A methionine sits at the heart of the site on this target, a helix-turn-helix protein from Cyanobacteriota. Its flexible, hydrophobic side chain comes off a helix, with leucines nearby and arginines, lysines and glutamates around the rim. The binder is a nanobody of 125 residues, and both chains are numbered sequentially rather than by an antibody scheme. The structures and every shift in binding described here come from computation, not measurement.

Target: MSRKDRRQEGDSPLEDLRLARTELTQDEFCVMIGIPRATYQRWIKGQTDAKPTIKQLKALARLLKIERIDDLPDDFGPRDRSHSQEEVE

Starting nanobody: QVQLQESGGGLVQPGGSLRLSCAASGFTFSDNTVGWFRQAPGKEREFVAASIGFVGSTNYADSVKGRFTISTDNAKNTVYLQMNSLNSGDTAVYYCAALVLSDSSDILGLPRFYWGQGTQVTVSS

Modelled complex:
Amino acid sequence: MSRKDRRQEGDSPLEDLRLARTELTQDEFCVMIGIPRATYQRWIKGQTDAKPTIKQLKALARLLKIERIDDLPDDFGPRDRSHSQEEVE
Amino acid sequence: QVQLQESGGGLVQPGGSLRLSCAASGFTFSDNTVGWFRQAPGKEREFVAASIGFVGSTNYADSVKGRFTISTDNAKNTVYLQMNSLNSGDTAVYYCAALVLSDSSDILGLPRFYWGQGTQVTVSS
């Protein structure tokens, strides 16, 4: 599994980091973090807020070569959240 | 060059036990992740167990939890999978896998899994 996994929906900073800084598929990445792939999918699509445990954060930081907590994305969901910010008419 | 060599597979009766070994060269296990995956005929490769060295955690697939135990021997640069209470659903080719996160100059490129060639485990009545 390789390039097909990068066809995931959304413009997620977390997906961008996985693709830019690893050659891991989503399945492999999720094994390393210790989350179900369905949970990862909900995070990167903005369907739920990401709430990783401290161990999961440590795994993310090490896999993605993130040395400072300030370098973590504040939000794992899509950068363009116009749908989630949709105005009620 | 990163290489992984599995051994210890074979034919076993239901309820029996096997211990798989995976010897590594080109990196050390101490700070890296090593694990086991398996693939049954006609199925996708699935996760079995992993030791995530850099956070000190061990993860198991639900289907093997309580029956399989992953362990490492850093002095021998070897990872083990102790498989107990085997049943026919455990029949598969078992692959050793490693994720190397070292800053070592011997590892080129971005983090990825390195795979062994696999060892067959067959559970038959």

That methionine is the target's M32, and five binder residues initially surround it: T33 from CDR1, I52 and F54 from CDR2, and L99 and F113 from CDR3. The binder's F54 and V55 lie along the target helix running through K58, A59, R62 and L63, while its L110 and P111 follow the target's R21 to E23 stretch. Framework F47 rests on target V31, and binder D103 forms a salt bridge with target K65. Each design is built on, and compared with, the best so far, the incumbent.

The first design is T33->A/S105->R, and predicted affinity increases. Alanine keeps the CDR1 contact with target M32 while shedding a hydroxyl and a methyl, and R105 in CDR3 finds no steady partner. Elsewhere, binder P111 gains target K65 and F54 lets go of M32. A small apolar residue may sit more comfortably beside the methionine, though the contacts do not settle which substitution helps. Both carry forward.

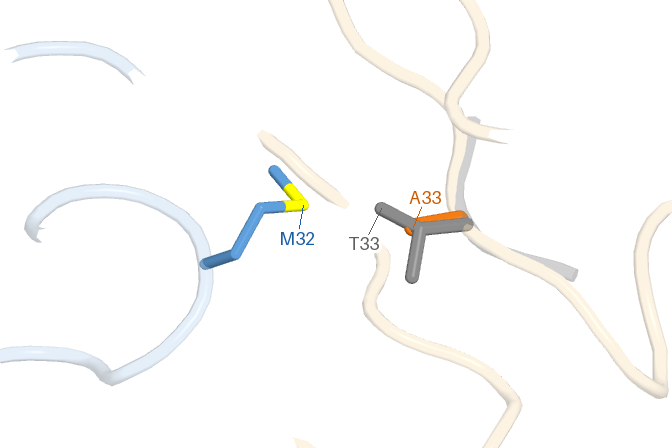
T33->A beside target M32, with the old side chain in gray, the new one in orange and target residues in blue. Each close-up shows one of several predicted models, with close polar atoms joined by dashes; some don't hold up in repeat predictions, and the text doesn't count them.

With A50->G/F54->Y/G56->D/P111->L, computed binding goes down sharply. No reliable pose emerges, so only the old contacts are available. In CDR2, F54 lies against target A59, R62 and L63, where an added hydroxyl could be hard to bury, and G56 grazes target K55, where aspartate would restrict a flexible backbone. Any of the four substitutions could contribute, and none is kept.

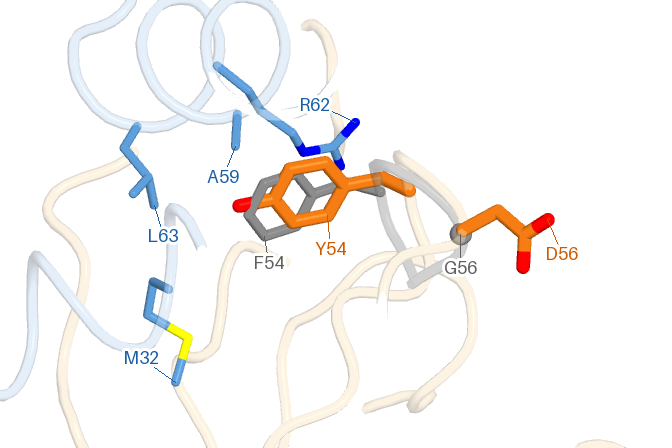
F54->Y and G56->D near target M32, A59, R62 and L63.

L101->G/L110->Y, both in CDR3, is predicted to bind worse. Glycine gives up the leucine's contact with target R62, although new backbone hydrogen bonds link binder G101 to target K65 and binder S102 to R62. Tyrosine still covers target R21, T22 and E23. The hydrogen bonds may not repay the lost packing and a looser loop, or the larger ring may fit less well.

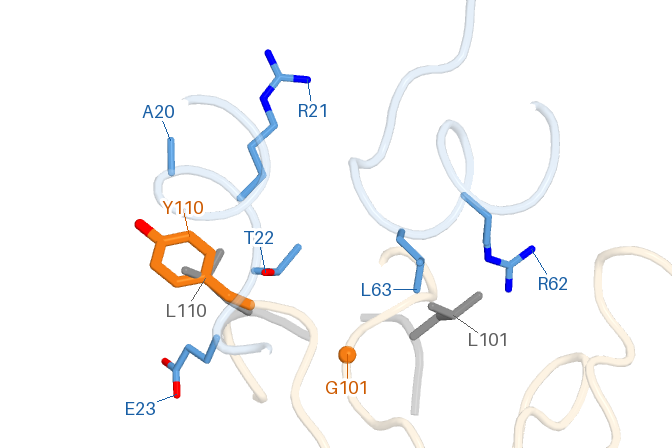
L110->Y and L101->G with target A20 to E23, R62 and L63.

For S57->D/S102->R, the predicted effect is strongly negative. D57 in CDR2 moves closer to target K55 but forms no salt bridge, and R102 in CDR3 loses the serine's faint contact with target K65. Two hydrogen bonds disappear, from binder N59 to the backbone of target V31 and between the backbones of binder P111 and target E23. Binder L110 also leaves target T22, while L99 gains target L63. The new charges seem to unsettle the wider interface without finding partners.

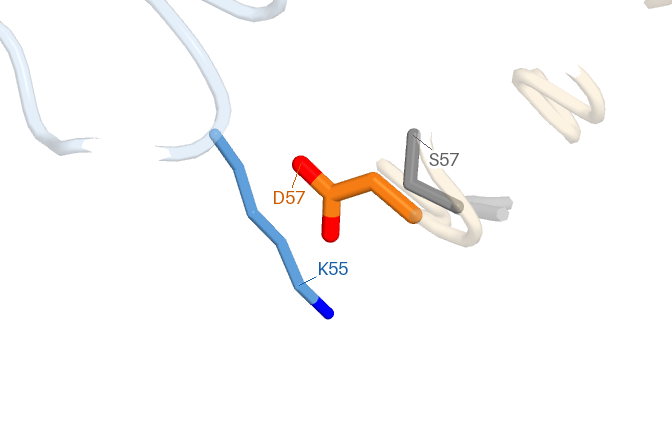
S57->D next to target K55.

F54->L/P111->R lowers predicted affinity steeply. The model cannot place this binder with any certainty. Leucine offers less surface than phenylalanine to target A59, R62 and L63, and arginine brings a positive charge where the proline touches target K65. Either poorer packing or charge repulsion is a plausible cause.

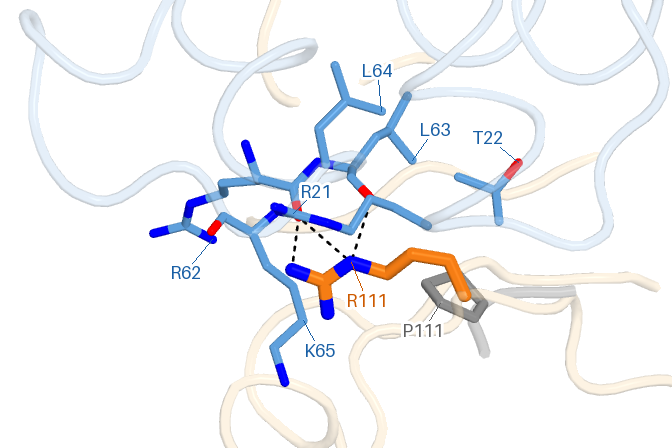
P111->R among target R21, T22 and R62 to K65.

Next comes L99->F/D103->E/L110->Q/R112->Y, all in CDR3, and computed binding falls a long way. The pose is again uncertain. Phenylalanine may crowd the space between target L24 and M32, glutamine makes the contact with target R21 to E23 more polar, and tyrosine removes a positive charge beside E23. Binder D103 has no steady partner in the incumbent, so its replacement is a less obvious suspect.

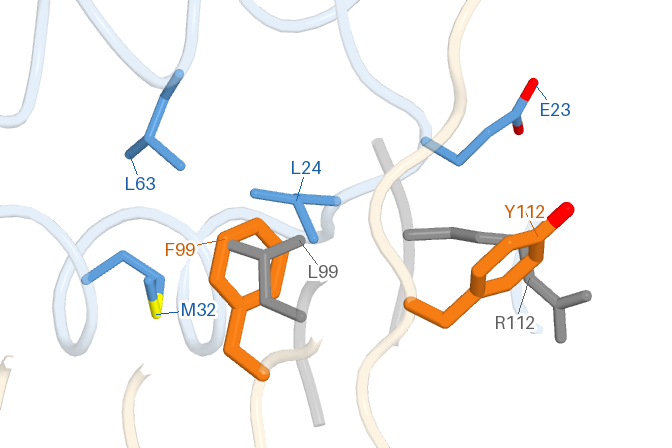
L99->F and R112->Y with target E23, L24, M32 and L63.

S57->M/P111->L is predicted to bind better. M57 reaches target I33 and K55, where serine only brushed the lysine. L111 trades the proline's contact with target K65 for T22 and L63, keeps the backbone hydrogen bond to E23, and adds one to R21. Leucine has the backbone NH that proline lacks, which may allow this closer pairing. Binder A50 replaces A33 against target M32, and L99 gains target L63. The two substitutions share the credit and enter the incumbent, so P111->L alone is unlikely to explain its earlier appearance in a poor design.

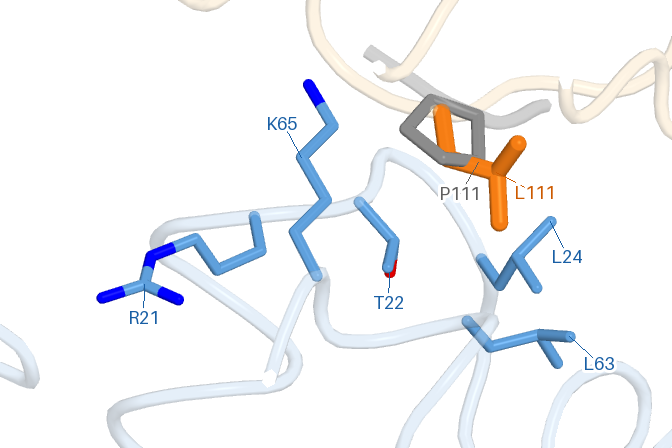
P111->L with target R21, T22, L24, L63 and K65.

G56->D/L99->V/L101->I/L110->Y has a negative predicted effect. The shorter V99 retains target M32 but no longer reaches L24 or L63, and Y110 holds only target E23, losing R21 and T22. D56 preserves a backbone hydrogen bond to target K55, and I101 stays on target R62. Binder L111 loses its bond to R21, while A50 and M57 slip from target M32 and I33. Thinner hydrophobic packing is a likely explanation.

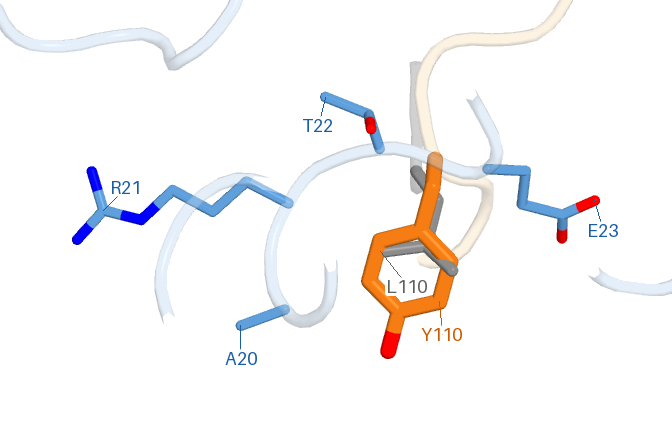
L110->Y along target A20, R21, T22 and E23.

Predicted affinity decreases greatly with I52->L/L99->N. There is no trustworthy pose to inspect, but both original residues touch target M32. Asparagine puts a polar amide where leucine bridges target L24, M32 and L63, which would be costly to bury without hydrogen-bond partners. That seems the likelier cause, though the altered branching at binder position 52 could matter too.

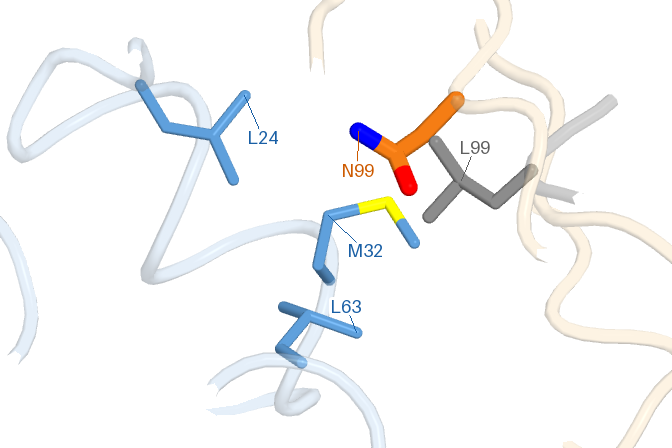
L99->N facing target L24, M32 and L63.

The design F54->R/L110->E is predicted to bind far worse. Two hydrophobic contacts become charged, and the binder's placement is left unresolved. Arginine would sit near the target's K58 and R62, and glutamate near its E23, so each may meet a like charge while giving up apolar packing.

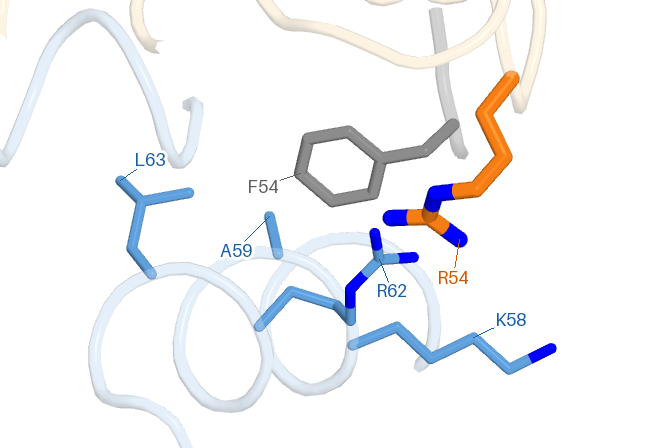
F54->R, laid onto the earlier design's pose, near target K58, A59, R62 and L63.

On making G56->L/F113->P, computed binding goes down. The CDR3 phenylalanine spans target L24, E28 and M32, whereas proline reaches only L24. L56 keeps the backbone bond to target K55. Binder F37 picks up M32, and V55 shifts from target A59 to K55, adding a backbone hydrogen bond. These adjustments apparently do not make up for the missing ring.

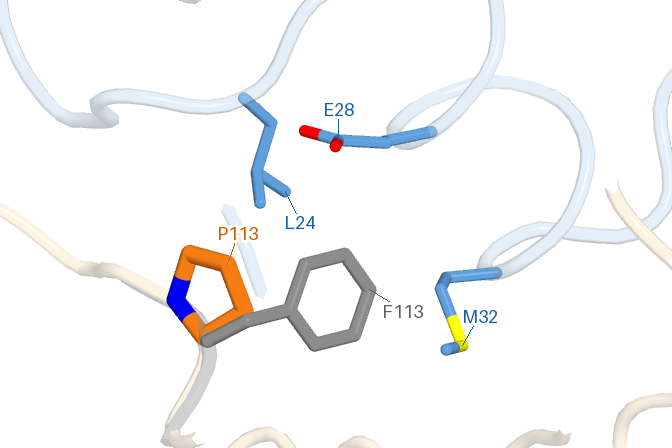
F113->P with target L24, E28 and M32.

For F29->I/L101->V/D103->P/L108->S, the predicted effect is positive. V101 keeps the contact with target R62, and the other three positions have no steady target contact before or after. Binder I107 gains target K65, while I52 leaves target M32. Proline and a β-branched valine might stiffen CDR3, and serine may remove exposed hydrophobic surface, but the contacts explain little. All four carry forward.

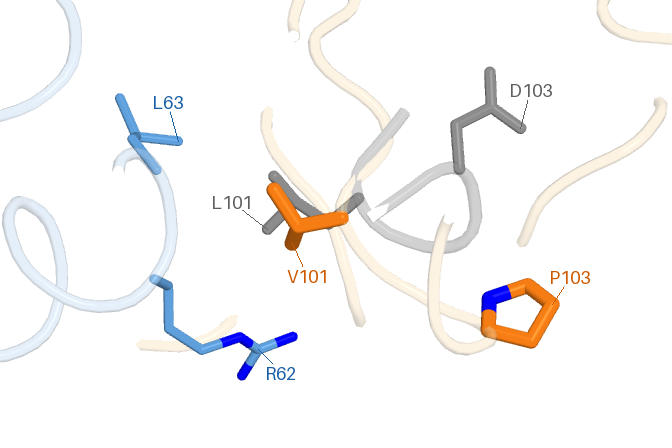
L101->V and D103->P near target R62 and L63.

S102->G/R105->F leaves predicted affinity about where it is. In the incumbent, S102 skims target R62, and R105 skims both R62 and K65. Neither replacement makes a steady contact, which suggests these CDR3 side chains contribute little. The incumbent stays.

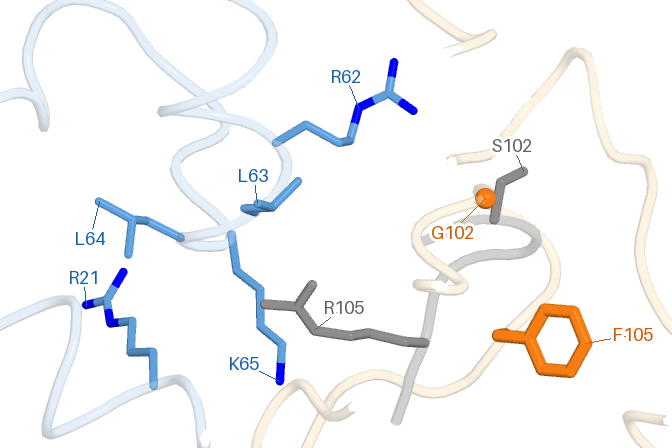
R105->F and S102->G with target R21 and R62 to K65.

V34->I/F113->Y is predicted to bind worse. Position 34 in CDR1 remains at the edge of target M32. Y113 keeps target L24, E28 and M32 and adds a hydrogen bond to the E28 backbone. Binder I52 regains M32, but F54 loses target L63 and I107 loses target K65. The hydroxyl or the bulkier isoleucine may nudge the binder enough to cost more than the bond returns.

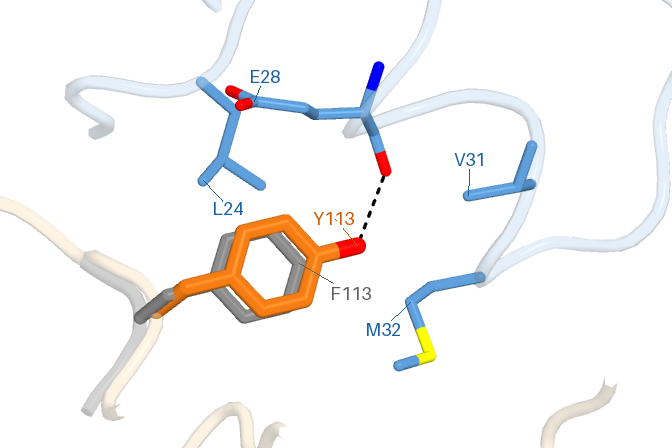
F113->Y against target L24, E28, V31 and M32.

With D31->N/V55->I/S102->I/G109->R, the predicted effect is heavily negative. No dependable pose is found. Binder D31 and S102 lie near target R62, and G109 near target K65, so the design removes a negative charge and adds a positive one beside a basic surface. Isoleucine may also crowd target K58 and A59, where V55 fits. These possibilities cannot be separated.

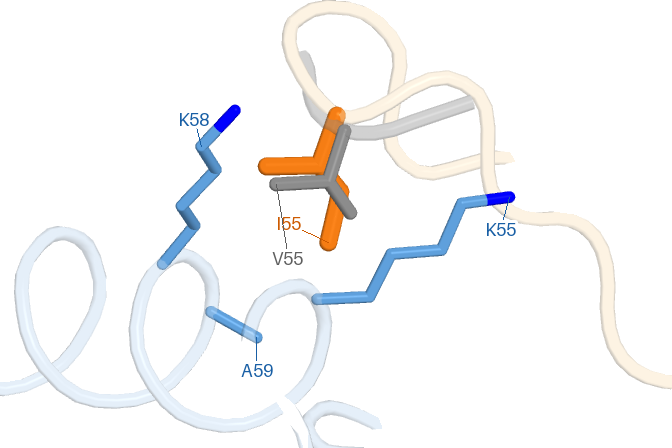
V55->I beside target K55, K58 and A59.

Computed binding is essentially unchanged by R105->K/L110->I. K105 has no steady partner, and I110 keeps target R21 and T22 while releasing E23. Binder I52 regains target M32 as V55 loses target A59. Another aliphatic side chain seems adequate at position 110, but the substitutions are not adopted.

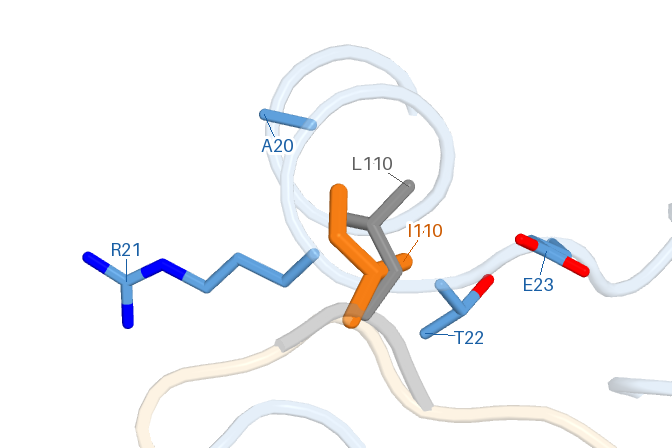
L110->I along target A20 to E23.

A50->E/R105->E/L110->Y/R112->H brings a large decrease in predicted affinity. The model settles on no convincing pose. Glutamate would force a charge against target M32 where a small alanine sits, histidine weakens the positive charge beside target E23, and tyrosine again enlarges position 110. The buried acid is a reasonable suspect, though it is not tested alone.

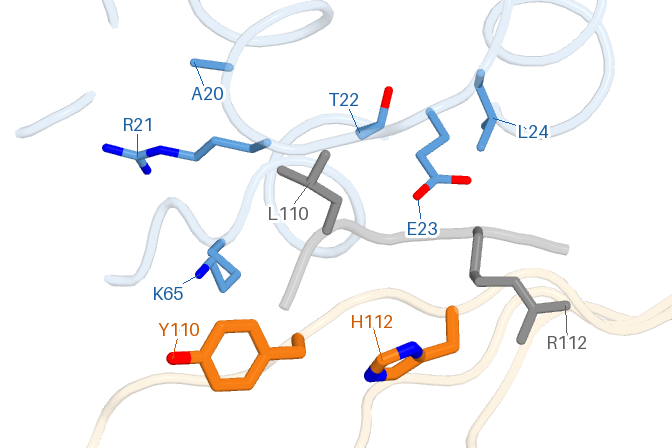
L110->Y and R112->H, laid onto the earlier design's pose, with target A20 to L24 and K65.

A33->Q/L111->F is predicted to bind much worse. The pose shifts, with Q33 reaching target L63 instead of grazing M32. F111 lies on target R62, L63 and K65, abandoning T22 and the backbone bonds to R21 and E23. Binder F54, V55 and M57 lose target L63, A59 and I33 respectively, and new contacts to target R62, M32 and Q56 do not appear to compensate. The larger side chains probably lever the binder out of its seat.

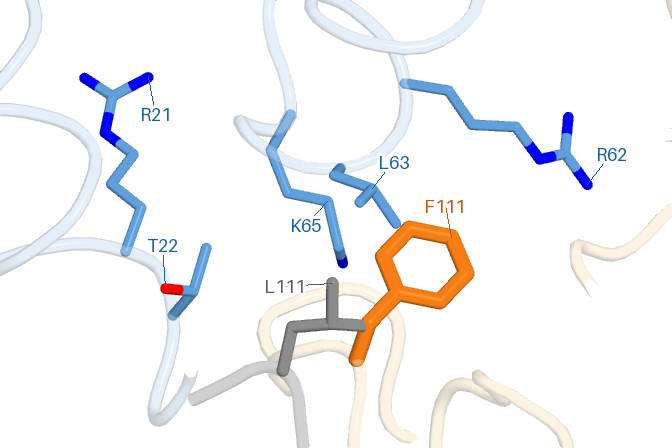
L111->F among target R21, T22, R62, L63 and K65.

For V101->I/L110->P, the predicted effect is about neutral. I101 maintains the contact with target R62, while P110 keeps target T22 but loses R21 and E23. Binder I52 regains target M32, and I107 leaves target K65. Both positions seem to tolerate some variation in aliphatic shape, and the incumbent is retained.

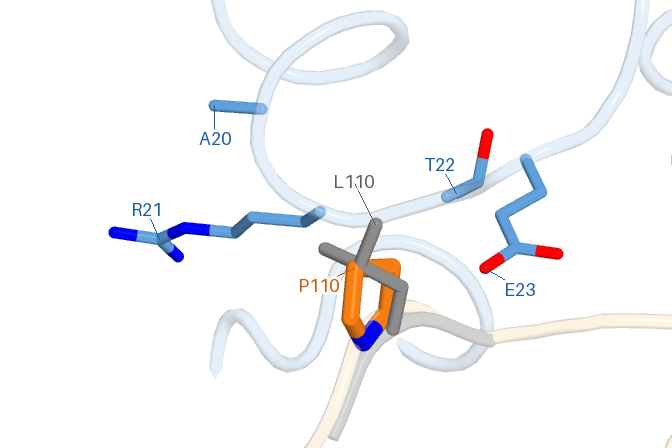
L110->P beside target A20 to E23.

The best design overall therefore carries F29->I/T33->A/S57->M/L101->V/D103->P/S105->R/L108->S/P111->L. It is predicted to bind far better than the start, with a confidently modelled interface.

Final nanobody: QVQLQESGGGLVQPGGSLRLSCAASGFTISDNAVGWFRQAPGKEREFVAASIGFVGMTNYADSVKGRFTISTDNAKNTVYLQMNSLNSGDTAVYYCAALVVSPSRDISGLLRFYWGQGTQVTVSS

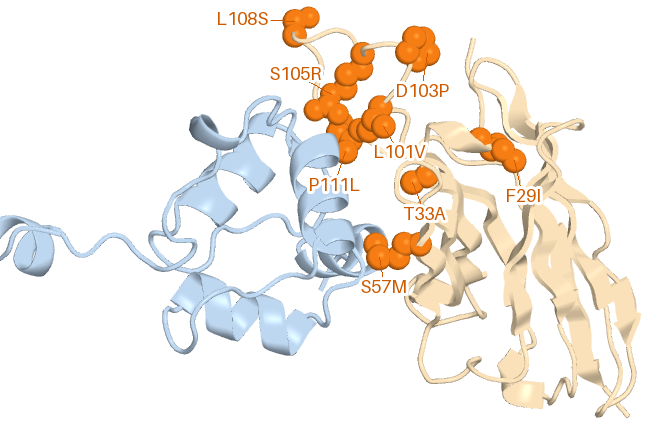
The whole final complex, with the target in pale blue, the binder in pale orange and side chains that differ from the start as orange spheres.

The predictions favor a close-fitting hydrophobic cover over the target's L24, M32 and L63. On the binder, that means leucine at 99, phenylalanine at 113, and small apolar residues at 33 and 50. Along the target helix from K55 to L63, they favor F54 and V55, with M57 reaching across to target I33 and an aliphatic residue at 101 against target R62. Binder F47 and N59 hold target V31.

At the target's R21 to E23 stretch, the preferred arrangement is L111 making backbone hydrogen bonds, flanked by R112 and by leucine, isoleucine or proline at 110. Binder position 105 looks permissive, and the starting salt bridge from D103 appears dispensable.

The predictions argue against charged or polar residues in the hydrophobic cover, against replacing F54 or F113, and against bulky rings at 110 or 111. Acids in CDR2 also appear only in poorer designs, despite the nearby target lysines. Since every substitution comes with others, these preferences are inferences, but an added hydrogen bond repeatedly fails to rescue a design that gives up packing.